Mutations of an antibody Fv against a stress responsive protein

Target, a stress responsive protein: MIKHIVFFKLEDNSEANKKFIQDKIMSMKGKIEYLKHIEVGINFSPEERAFDLALITDFESKEDLAAYAINPIHVEIVNYLKSVNTLTKVVDYEY

Starting Fv: VH: QITLKESGPTLVKPTQTLTLTCTVSGFSLTSDYVHWIRQPPGKALEWLGVIFNDDIKSYNAAFMSRLTITKDNSKNQVVLTMNNMDPVDTATYYCARFYWGIMSFDYWGQGTLVTVSS VL: DIQMTQSPSSLSASVGDRVTITCKASQDIFSFLAWYQQKPGKAPKLLIYDASTRATGVPDRFSGSGYGTDFTFTISSLQPEDIATYFCQQNRTLRFTFGQGTKLEIK

Computed backbone of the complex, before any changes:
């Protein structure tokens, strides 16, 4: 199994905007067969080092993760996130 | 089939509270959200606000002191309440579905004209 | 807030003419712009989303282009049923904002 984790900092980190972006990302749920798990968490910590959102996804293989990267549904999400993110960080690992 | 319909009074006196109900069918209010938008006669559309699932709300700052949006997912209803109505609030009020797949309002109610006058 | 400035405010054209309407955003909205048609006494109808993609069932004579701050909506050959007001709308950020509209009339 592959875990793909992405943290986002947002230009506008208001509660309503974080919810809007969370729901935009979650709109992929159930639409990509090899995307086995998707969750988006909204950060509650007030720390300066904290990010605003966490995306957590599961895939069965590295091949499925590569297919996800170019899936049109996911690509549309990435294009939107580029318009609202100021910083993105990624961790991929096997488990 | 997706539909939205606004209902409520068409005439309101100054200082009174307006309550409009948007009744939807063909989609779940938990997955796609209904926004309120108004249009004064001969003028541009004005976005009013939206309510999300966790009672998180976003309102246009120009109206937020007198605007409340609530929803009842089991009744398929989204309710707009606007206090202290004034003649400048005369407008057609729409509810519309924002669809995440296209990032746009793909379905609108027919609208209801609300006149604010003595 | 992102202001949407639309021009012209009104336009009169003949059947068969090419019609062009512009919309300018006060900030970069990338491609997150929609165009709506509103016929008299009716609700708006979505024509174009993502700056250039036609909504389902929209005739090919309607098109959109642009990226960033400058956007164009075109009717390639005006038809009598195209009498309407046309609006742009940014959907990059809440609060969503609309252009003031272009009223299109036929000579």
């Amino acid at each position: 199994m592959i875990k793909h984790i992405v943290f986002f900092k947002l230009e506008d980190n208001s509660e309503a905007n974080k919810k809007f972006i969370q729901d935009k990302i979650m709109s992929m749920k159930g639409k990509i067969e090899y995307l086995k798990h998707i969750e988006v968490g909204i950060n509650f910590s007030p720390e300066e080092r904290a990010f605003d959102l966490a995306l957590i996804t599961d895939f069965e293989s590295k091949e499925d993760l590569a297919a996800y990267a170019i899936n049109p549904i996911h690509v549309e999400i990435v294009n939107y996130l580029k318009s609202v993110n100021t910083l993105t960080k990624v961790v991929d690992y096997e488990y | 089939q997706i539909t939205l319909k606004e209902s409520g009074p068409t005439l309101v006196k100054p200082t009174q509270t307006l309550t409009l109900t948007c009744t939807v069918s063909g989609f779940s209010l938990t997955s796609d959200y209904v926004h309120w938008i108004r249009q004064p006669p001969g003028k541009a559309l004005e976005w009013l606000g939206v309510i999300f699932n966790d009672d998180i709300k976003s309102y246009n700052a120009a109206f937020m002191s007198r605007l409340t949006i609530t929803k009842d997912n089991s009744k398929n209803q989204v309710v707009l309440t606007m206090n202290n109505m004034d003649p400048v609030d005369t407008a057609t009020y729409y509810c519309a579905r924002f669809y995440w797949g296209i990032m746009s309002f793909d379905y609108w109610g027919q609208g209801t004209l609300v006149t604010v006058s003595s | 807030d992102i202001q949407m400035t639309q021009s012209p405010s009104s336009l009169s054209a003949s059947v068969g003419d090419r019609v062009t309407i512009t919309c300018k955003a006060s900030q970069d909205i990338f491609s997150f712009l929609a165009w709506y048609q509103q016929k008299p006494g009716k609700a708006p109808k979505l024509l174009i989303y993502d700056a250039s993609t036609r909504a389902t069932g929209v005739p090919d004579r309607f098109s959109g282009s642009g990226y960033g701050t400058d956007f164009t909506f075109t009717i390639s050959s005006l038809q009598p049923e195209d009498i309407a007001t046309y609006f742009c709308q940014q959907n990059r950020t809440l609060r969503f904002t609309f252009g003031q509209g272009t009223k299109l009339e036929i000579k």

The site lay mainly on two helical stretches of the target, Glu15 to Ser27 and Glu76 to Ser83. At the start, target Phe20 was surrounded by VH Phe52, Phe98, Trp100 and Met103 and by VL Leu94 and Phe96. VH Asp54 formed a salt bridge with target Lys19, while VL Phe30, Phe32 and Arg92 engaged the second helix.

Residues are numbered sequentially along each chain, not by an antibody scheme. None of these binders was made or assayed; all structures and binding effects were computed. Each mutant was compared with the template, the best design at that point.

Introducing VH Asp32 to Glu gave tighter predicted binding. Neither side chain at this CDR-H1 position held a lasting contact with the target, so the contacts did not explain the gain. The mutant became the template.

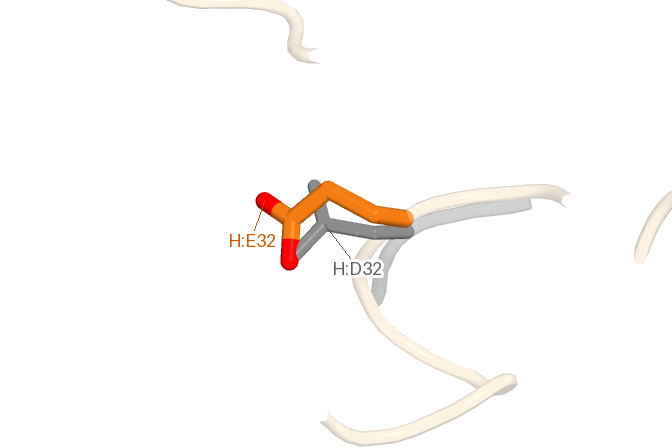
VH Asp32 to Glu, with the old side chain gray and the new one orange; target residues, blue in close-ups, are too distant to appear here. These views use one predicted model apiece and draw its polar contacts as dashes; the text goes by what most predictions agree on, which may be fewer bonds.

The VH Gly101 to Gln mutant was predicted to bind about as well as the template. Glycine had made no persistent contact, whereas glutamine hydrogen-bonded to target Ser27, including its backbone, and to Lys31. The cost of ordering and desolvating a flexible polar side chain may have offset these bonds. Glycine was retained.

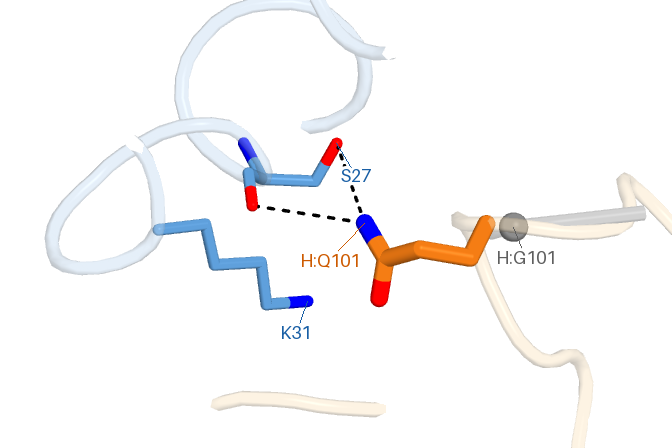
VH Gly101 to Gln, with target Ser27 and Lys31.

Benchmarked against the template, the mutant combining VH Phe52 to Tyr, Ile56 to Val and Ser58 to Gly ranked far lower for predicted binding. In this CDR-H2 segment, the phenylalanine had rested on target Lys19 and Phe20, the isoleucine had met Glu15 and Lys19, and the serine had grazed Ala16. The mutant could not be placed reliably on the target, and no single mutation could be blamed. The template stood.

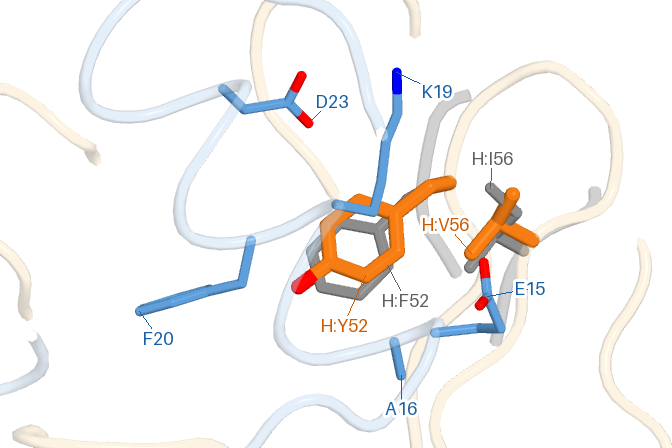
VH Phe52 to Tyr and Ile56 to Val, with target Glu15, Ala16, Lys19, Phe20 and Asp23.

In the model, VH Phe52 to Gly appeared to leave the Fv far worse at binding. Removing the ring eliminated its packing against target Lys19 and Phe20, and VH Tyr33 lost its hydrogen bond to target Asp23. A bulky side chain was probably needed to cover this helix face, and the mutation was dropped.

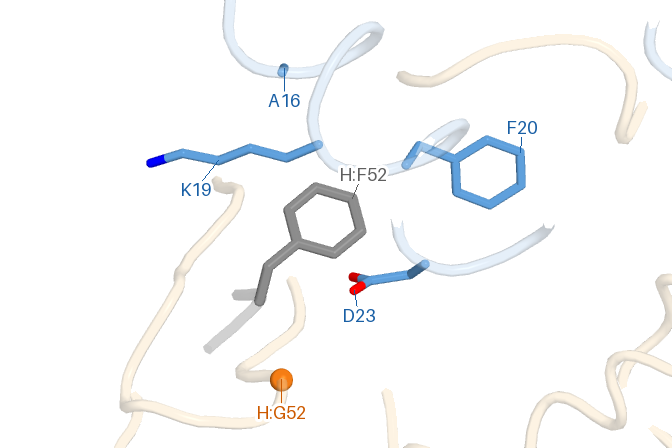
VH Phe52 to Gly, with target Ala16, Lys19, Phe20 and Asp23.

After VL Leu94 to Tyr, the predicted affinity was much lower. The CDR-L3 leucine had lain against target Phe20, and no dependable binding geometry emerged with tyrosine. Either the ring or its hydroxyl might have fitted poorly. Leucine stayed.

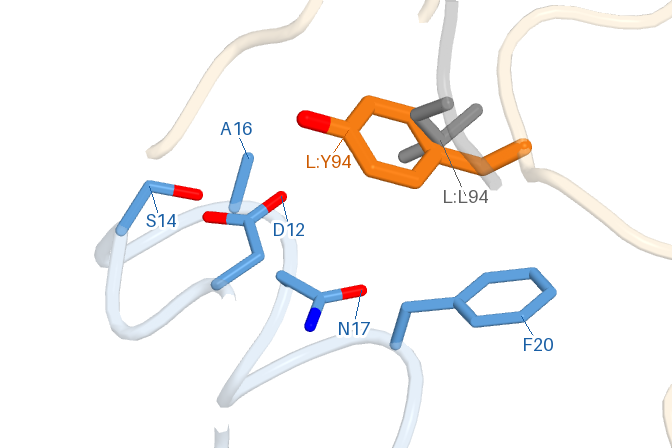
VL Leu94 to Tyr, with target Asp12, Ser14, Ala16, Asn17 and Phe20.

The computed effect of VL Leu94 to Trp was to weaken binding greatly. Leucine's contact with target Phe20 again gave way to an uncertain placement, and the template was unchanged. Together, the two aromatic substitutions suggested a space too tight for a large, rigid ring.

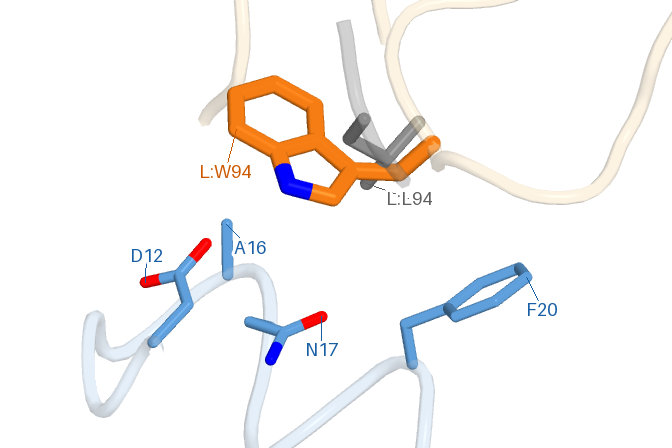
VL Leu94 to Trp, with target Asp12, Ala16, Asn17 and Phe20.

Introducing VH Ile56 to Asp gave much looser predicted binding. Isoleucine had packed against target Glu15 and Lys19, whose side chains offer nonpolar stems beneath their charged tips. The mutant had no trustworthy pose, but lost hydrophobic contact and repulsion from target Glu15 were plausible causes. It was discarded.

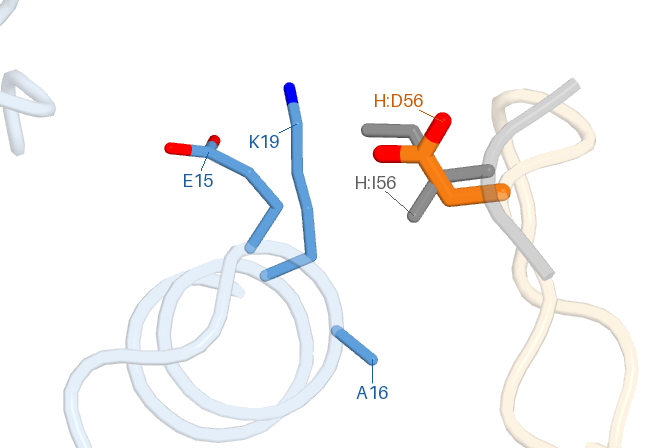
VH Ile56 to Asp, with target Glu15, Ala16 and Lys19.

The VH Phe98 to Tyr mutant, built from the same template, was predicted to be by far the weaker binder. Both rings touched target Phe20, so the contacts left the loss unexplained. Burial of a hydroxyl without a partner was one possibility. Phenylalanine was kept.

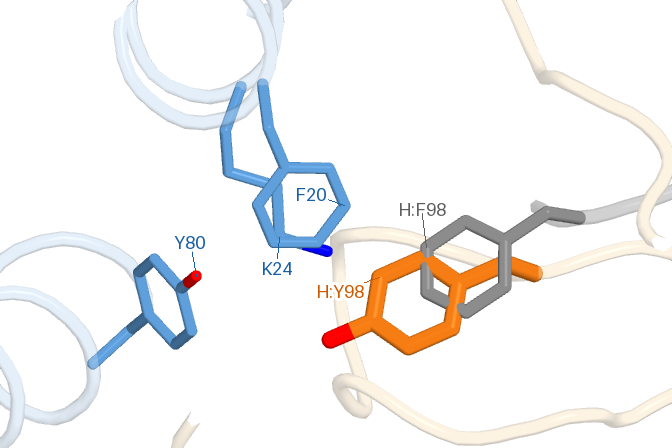
VH Phe98 to Tyr, with target Phe20, Lys24 and Tyr80.

Against the template, the mutant carrying VH Asn53 to Glu, VL Phe32 to Leu and VL Arg92 to Asn ranked lower for predicted binding. VH Glu53 gave up a marginal contact with target Lys19, and VL Leu32 met target Lys24 and Tyr80 instead of Tyr80 and Ser83. VL Asn92 kept the backbone hydrogen bond to target Tyr80 but lost the salt bridge to Glu11 and the contacts with Ser83.

The Fv also shifted, bringing CDR-H3 onto target Met26 and Lys31 while separating VH Tyr33 from target Asp23 and VH Phe52 from target Phe20. The decline could not be assigned to one mutation, and none was kept.

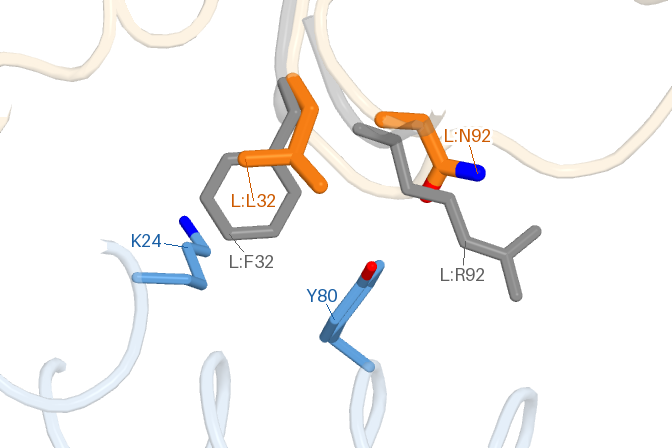
VL Arg92 to Asn and Phe32 to Leu, with target Lys24 and Tyr80 and the old binder overlaid on the new pose.

In the model, VH Phe52 to Tyr, VH Ile56 to Val and VL Phe96 to Leu together appeared to leave the Fv better at binding. VH Tyr52 kept target Lys19 and exchanged Phe20 for Ala16, while VH Val56 kept target Glu15 and exchanged Lys19 for Ala16. VL Leu96, like its predecessor, touched target Phe20.

The pose moved here too. VH Trp100 left target Phe20 and reached Met26 and Lys29, the VH Gly101 backbone bonded to target Lys31, and VH Tyr33 released target Asp23. The preceding mutant had shared several of these changes, so they alone seemed insufficient to explain the gain. All three mutations entered the template.

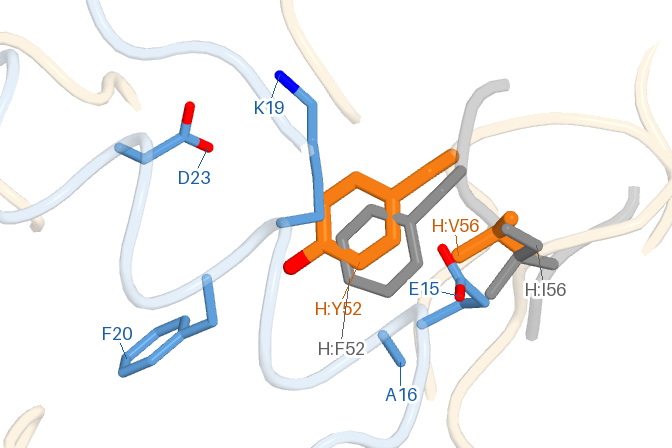
VH Phe52 to Tyr and Ile56 to Val, with target Glu15, Ala16, Lys19, Phe20 and Asp23 and the old binder overlaid on the new pose.

After VH Ser58 to Gly, the predicted affinity was higher, and the mutation was carried forward. Both residues only brushed target Ala16, suggesting an indirect effect through glycine's backbone freedom. VH Asp54 gained a salt bridge to target Lys19, VH Val56 packed against that lysine, and VL Leu94 reached target Ala16, although VH Phe98 and VL Leu96 lost contact with target Phe20.

This design differed from the earlier CDR-H2 triple mutant only by VL Phe96 to Leu. That substitution therefore decided how the same three VH mutations fared, perhaps because the smaller side chain let the Fv settle differently.

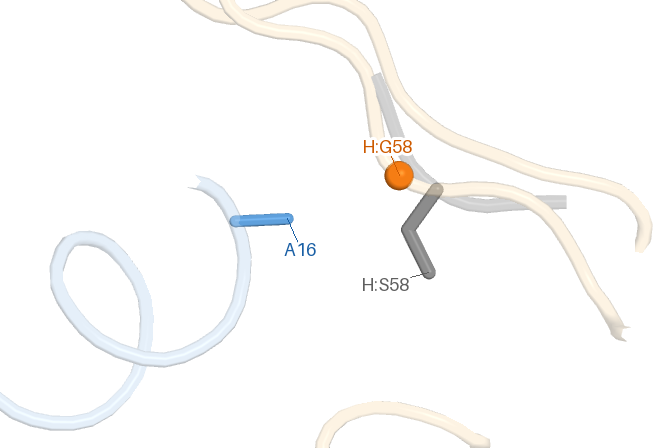
VH Ser58 to Gly, with target Ala16.

The joint effect of VH Tyr52 to Leu, VL Phe32 to Trp and VL Thr93 to Ser was to weaken predicted binding sharply. VH Leu52 held target Lys19 but lost Ala16. VL Trp32 preserved contacts with target Lys24, Glu76 and Tyr80, adding Ile77 and a hydrogen bond to Glu76, while VL position 93 still only skimmed target Phe20. Elsewhere, VH Asp54 and Val56 released target Lys19, and VL Arg92 lost its backbone bond to target Tyr80. These losses may have outweighed the additions, but the responsible mutation was not isolated. The set was rejected.

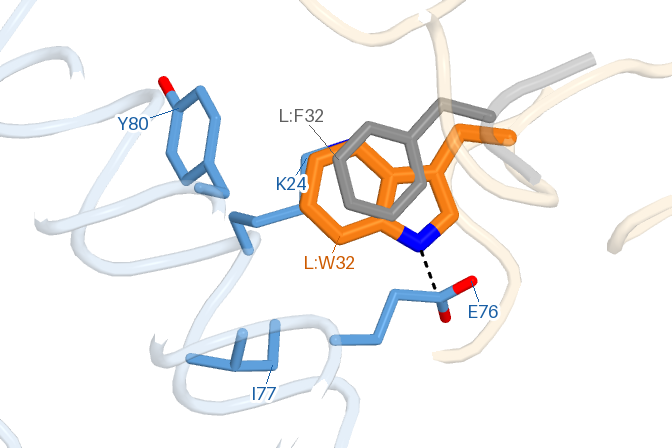
VL Phe32 to Trp, with target Lys24, Glu76, Ile77 and Tyr80.

Introducing VH Ser31 to Thr left predicted binding roughly steady. Neither residue consistently touched the target, so the extra methyl group presumably had little to act on. Serine remained.

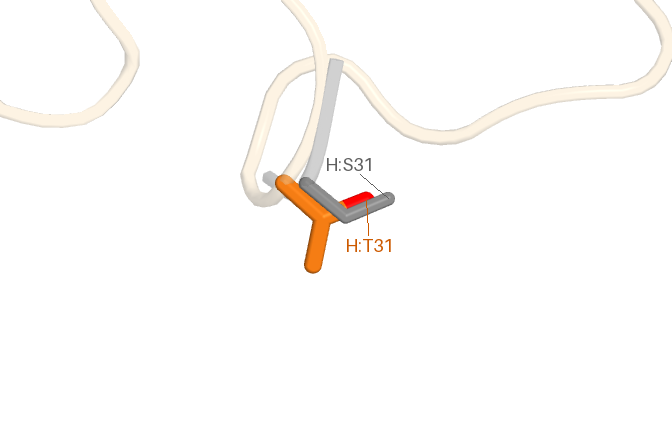
VH Ser31 to Thr, with no target residue near enough to draw.

The VL Arg92 to Tyr mutant was predicted to bind neither appreciably more nor less strongly than the template. Tyrosine preserved the packing and backbone bond to target Tyr80 and the hydrogen bond to Ser83. It also reached target Val84, and VL Phe30 gained target Ser83. The shared contacts may have mattered more than charge or added surface. Arginine was retained.

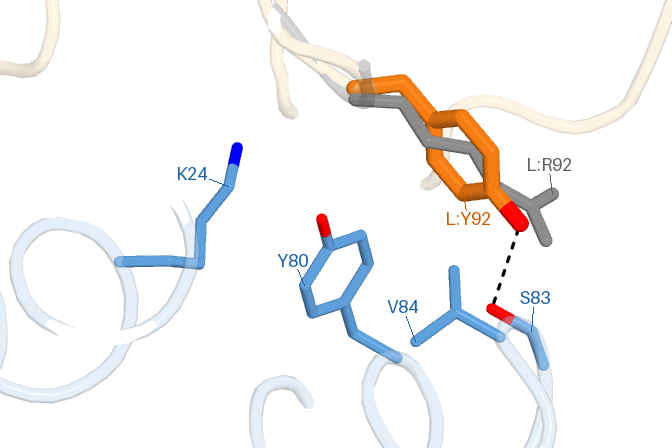
VL Arg92 to Tyr, with target Lys24, Tyr80, Ser83 and Val84.

Compared with the template, the mutant combining VH Asn53 to Gln, VH Met103 to Gly and VL Phe32 to Leu ranked far lower for predicted binding. VH position 53 stayed at the fringe of target Lys19. Glycine replaced none of methionine's packing against target Phe20, Asp23 and Lys24. VL Leu32 kept target Lys24 and Tyr80 but lost Glu76, which also lost its contact with VL Phe30 and its bond to the VL Ser31 backbone. VL Arg92 no longer bonded to target Ser83. Reduced packing on both helices was a likely cause, though individual contributions were unresolved, and the template stood.

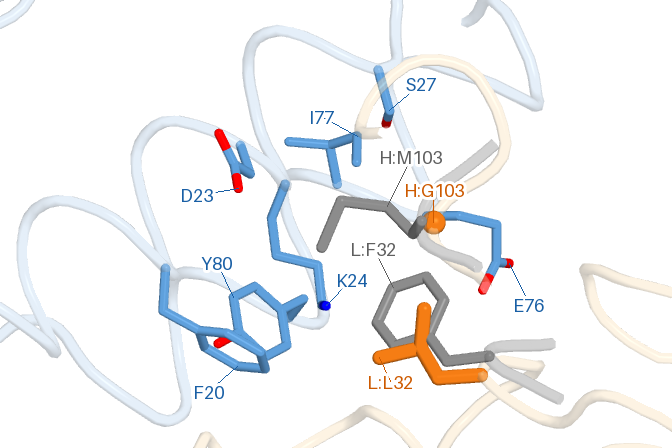
VL Phe32 to Leu and VH Met103 to Gly, with target residues including Phe20, Asp23, Lys24, Glu76 and Tyr80.

The best design carried VH Asp32 to Glu, Phe52 to Tyr, Ile56 to Val and Ser58 to Gly, with VL Phe96 to Leu. It was predicted to bind far better than the starting Fv, with a confidently modelled interface.

Final Fv: VH: QITLKESGPTLVKPTQTLTLTCTVSGFSLTSEYVHWIRQPPGKALEWLGVIYNDDVKGYNAAFMSRLTITKDNSKNQVVLTMNNMDPVDTATYYCARFYWGIMSFDYWGQGTLVTVSS VL: DIQMTQSPSSLSASVGDRVTITCKASQDIFSFLAWYQQKPGKAPKLLIYDASTRATGVPDRFSGSGYGTDFTFTISSLQPEDIATYFCQQNRTLRLTFGQGTKLEIK

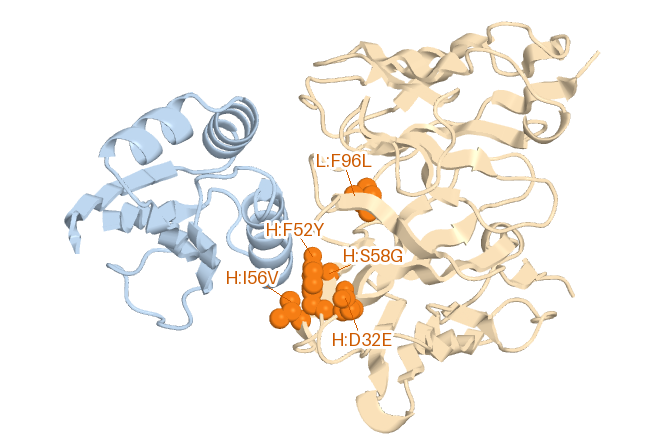
The final complex, with the target pale blue, the binder pale orange and side chains differing from the start as orange spheres.

Overall, the predictions favored nonpolar coverage of both helices, bordered by polar partners. On the first helix, this meant an aromatic ring at VH 52 and a branched hydrophobe at VH 56 over target Glu15, Ala16 and Lys19. VH Met103 and VL Leu94 covered target Phe20, and VH Trp100 stretched from target Asp23 to the loop at Lys29. On the second helix, VL Phe30 and Phe32 covered target Glu76 and Tyr80, while VL 92 accepted arginine or tyrosine. In the final model, VH Asp54 and VL Asp50 paired with target Lys19 and Lys31, and VH Tyr33, VL Asn91 and VL Ser31 hydrogen-bonded to target Asp23, Lys24 and Glu76, respectively.

The predictions disfavored large aromatics at VL 94, tyrosine at VH 98, aspartate at VH 56 and glycine at VH 52. Combinations that replaced VL Phe32, with or without VH Met103, also fared poorly. The set of VH Tyr52, Val56 and Gly58 was favored with leucine at VL 96 but not with phenylalanine.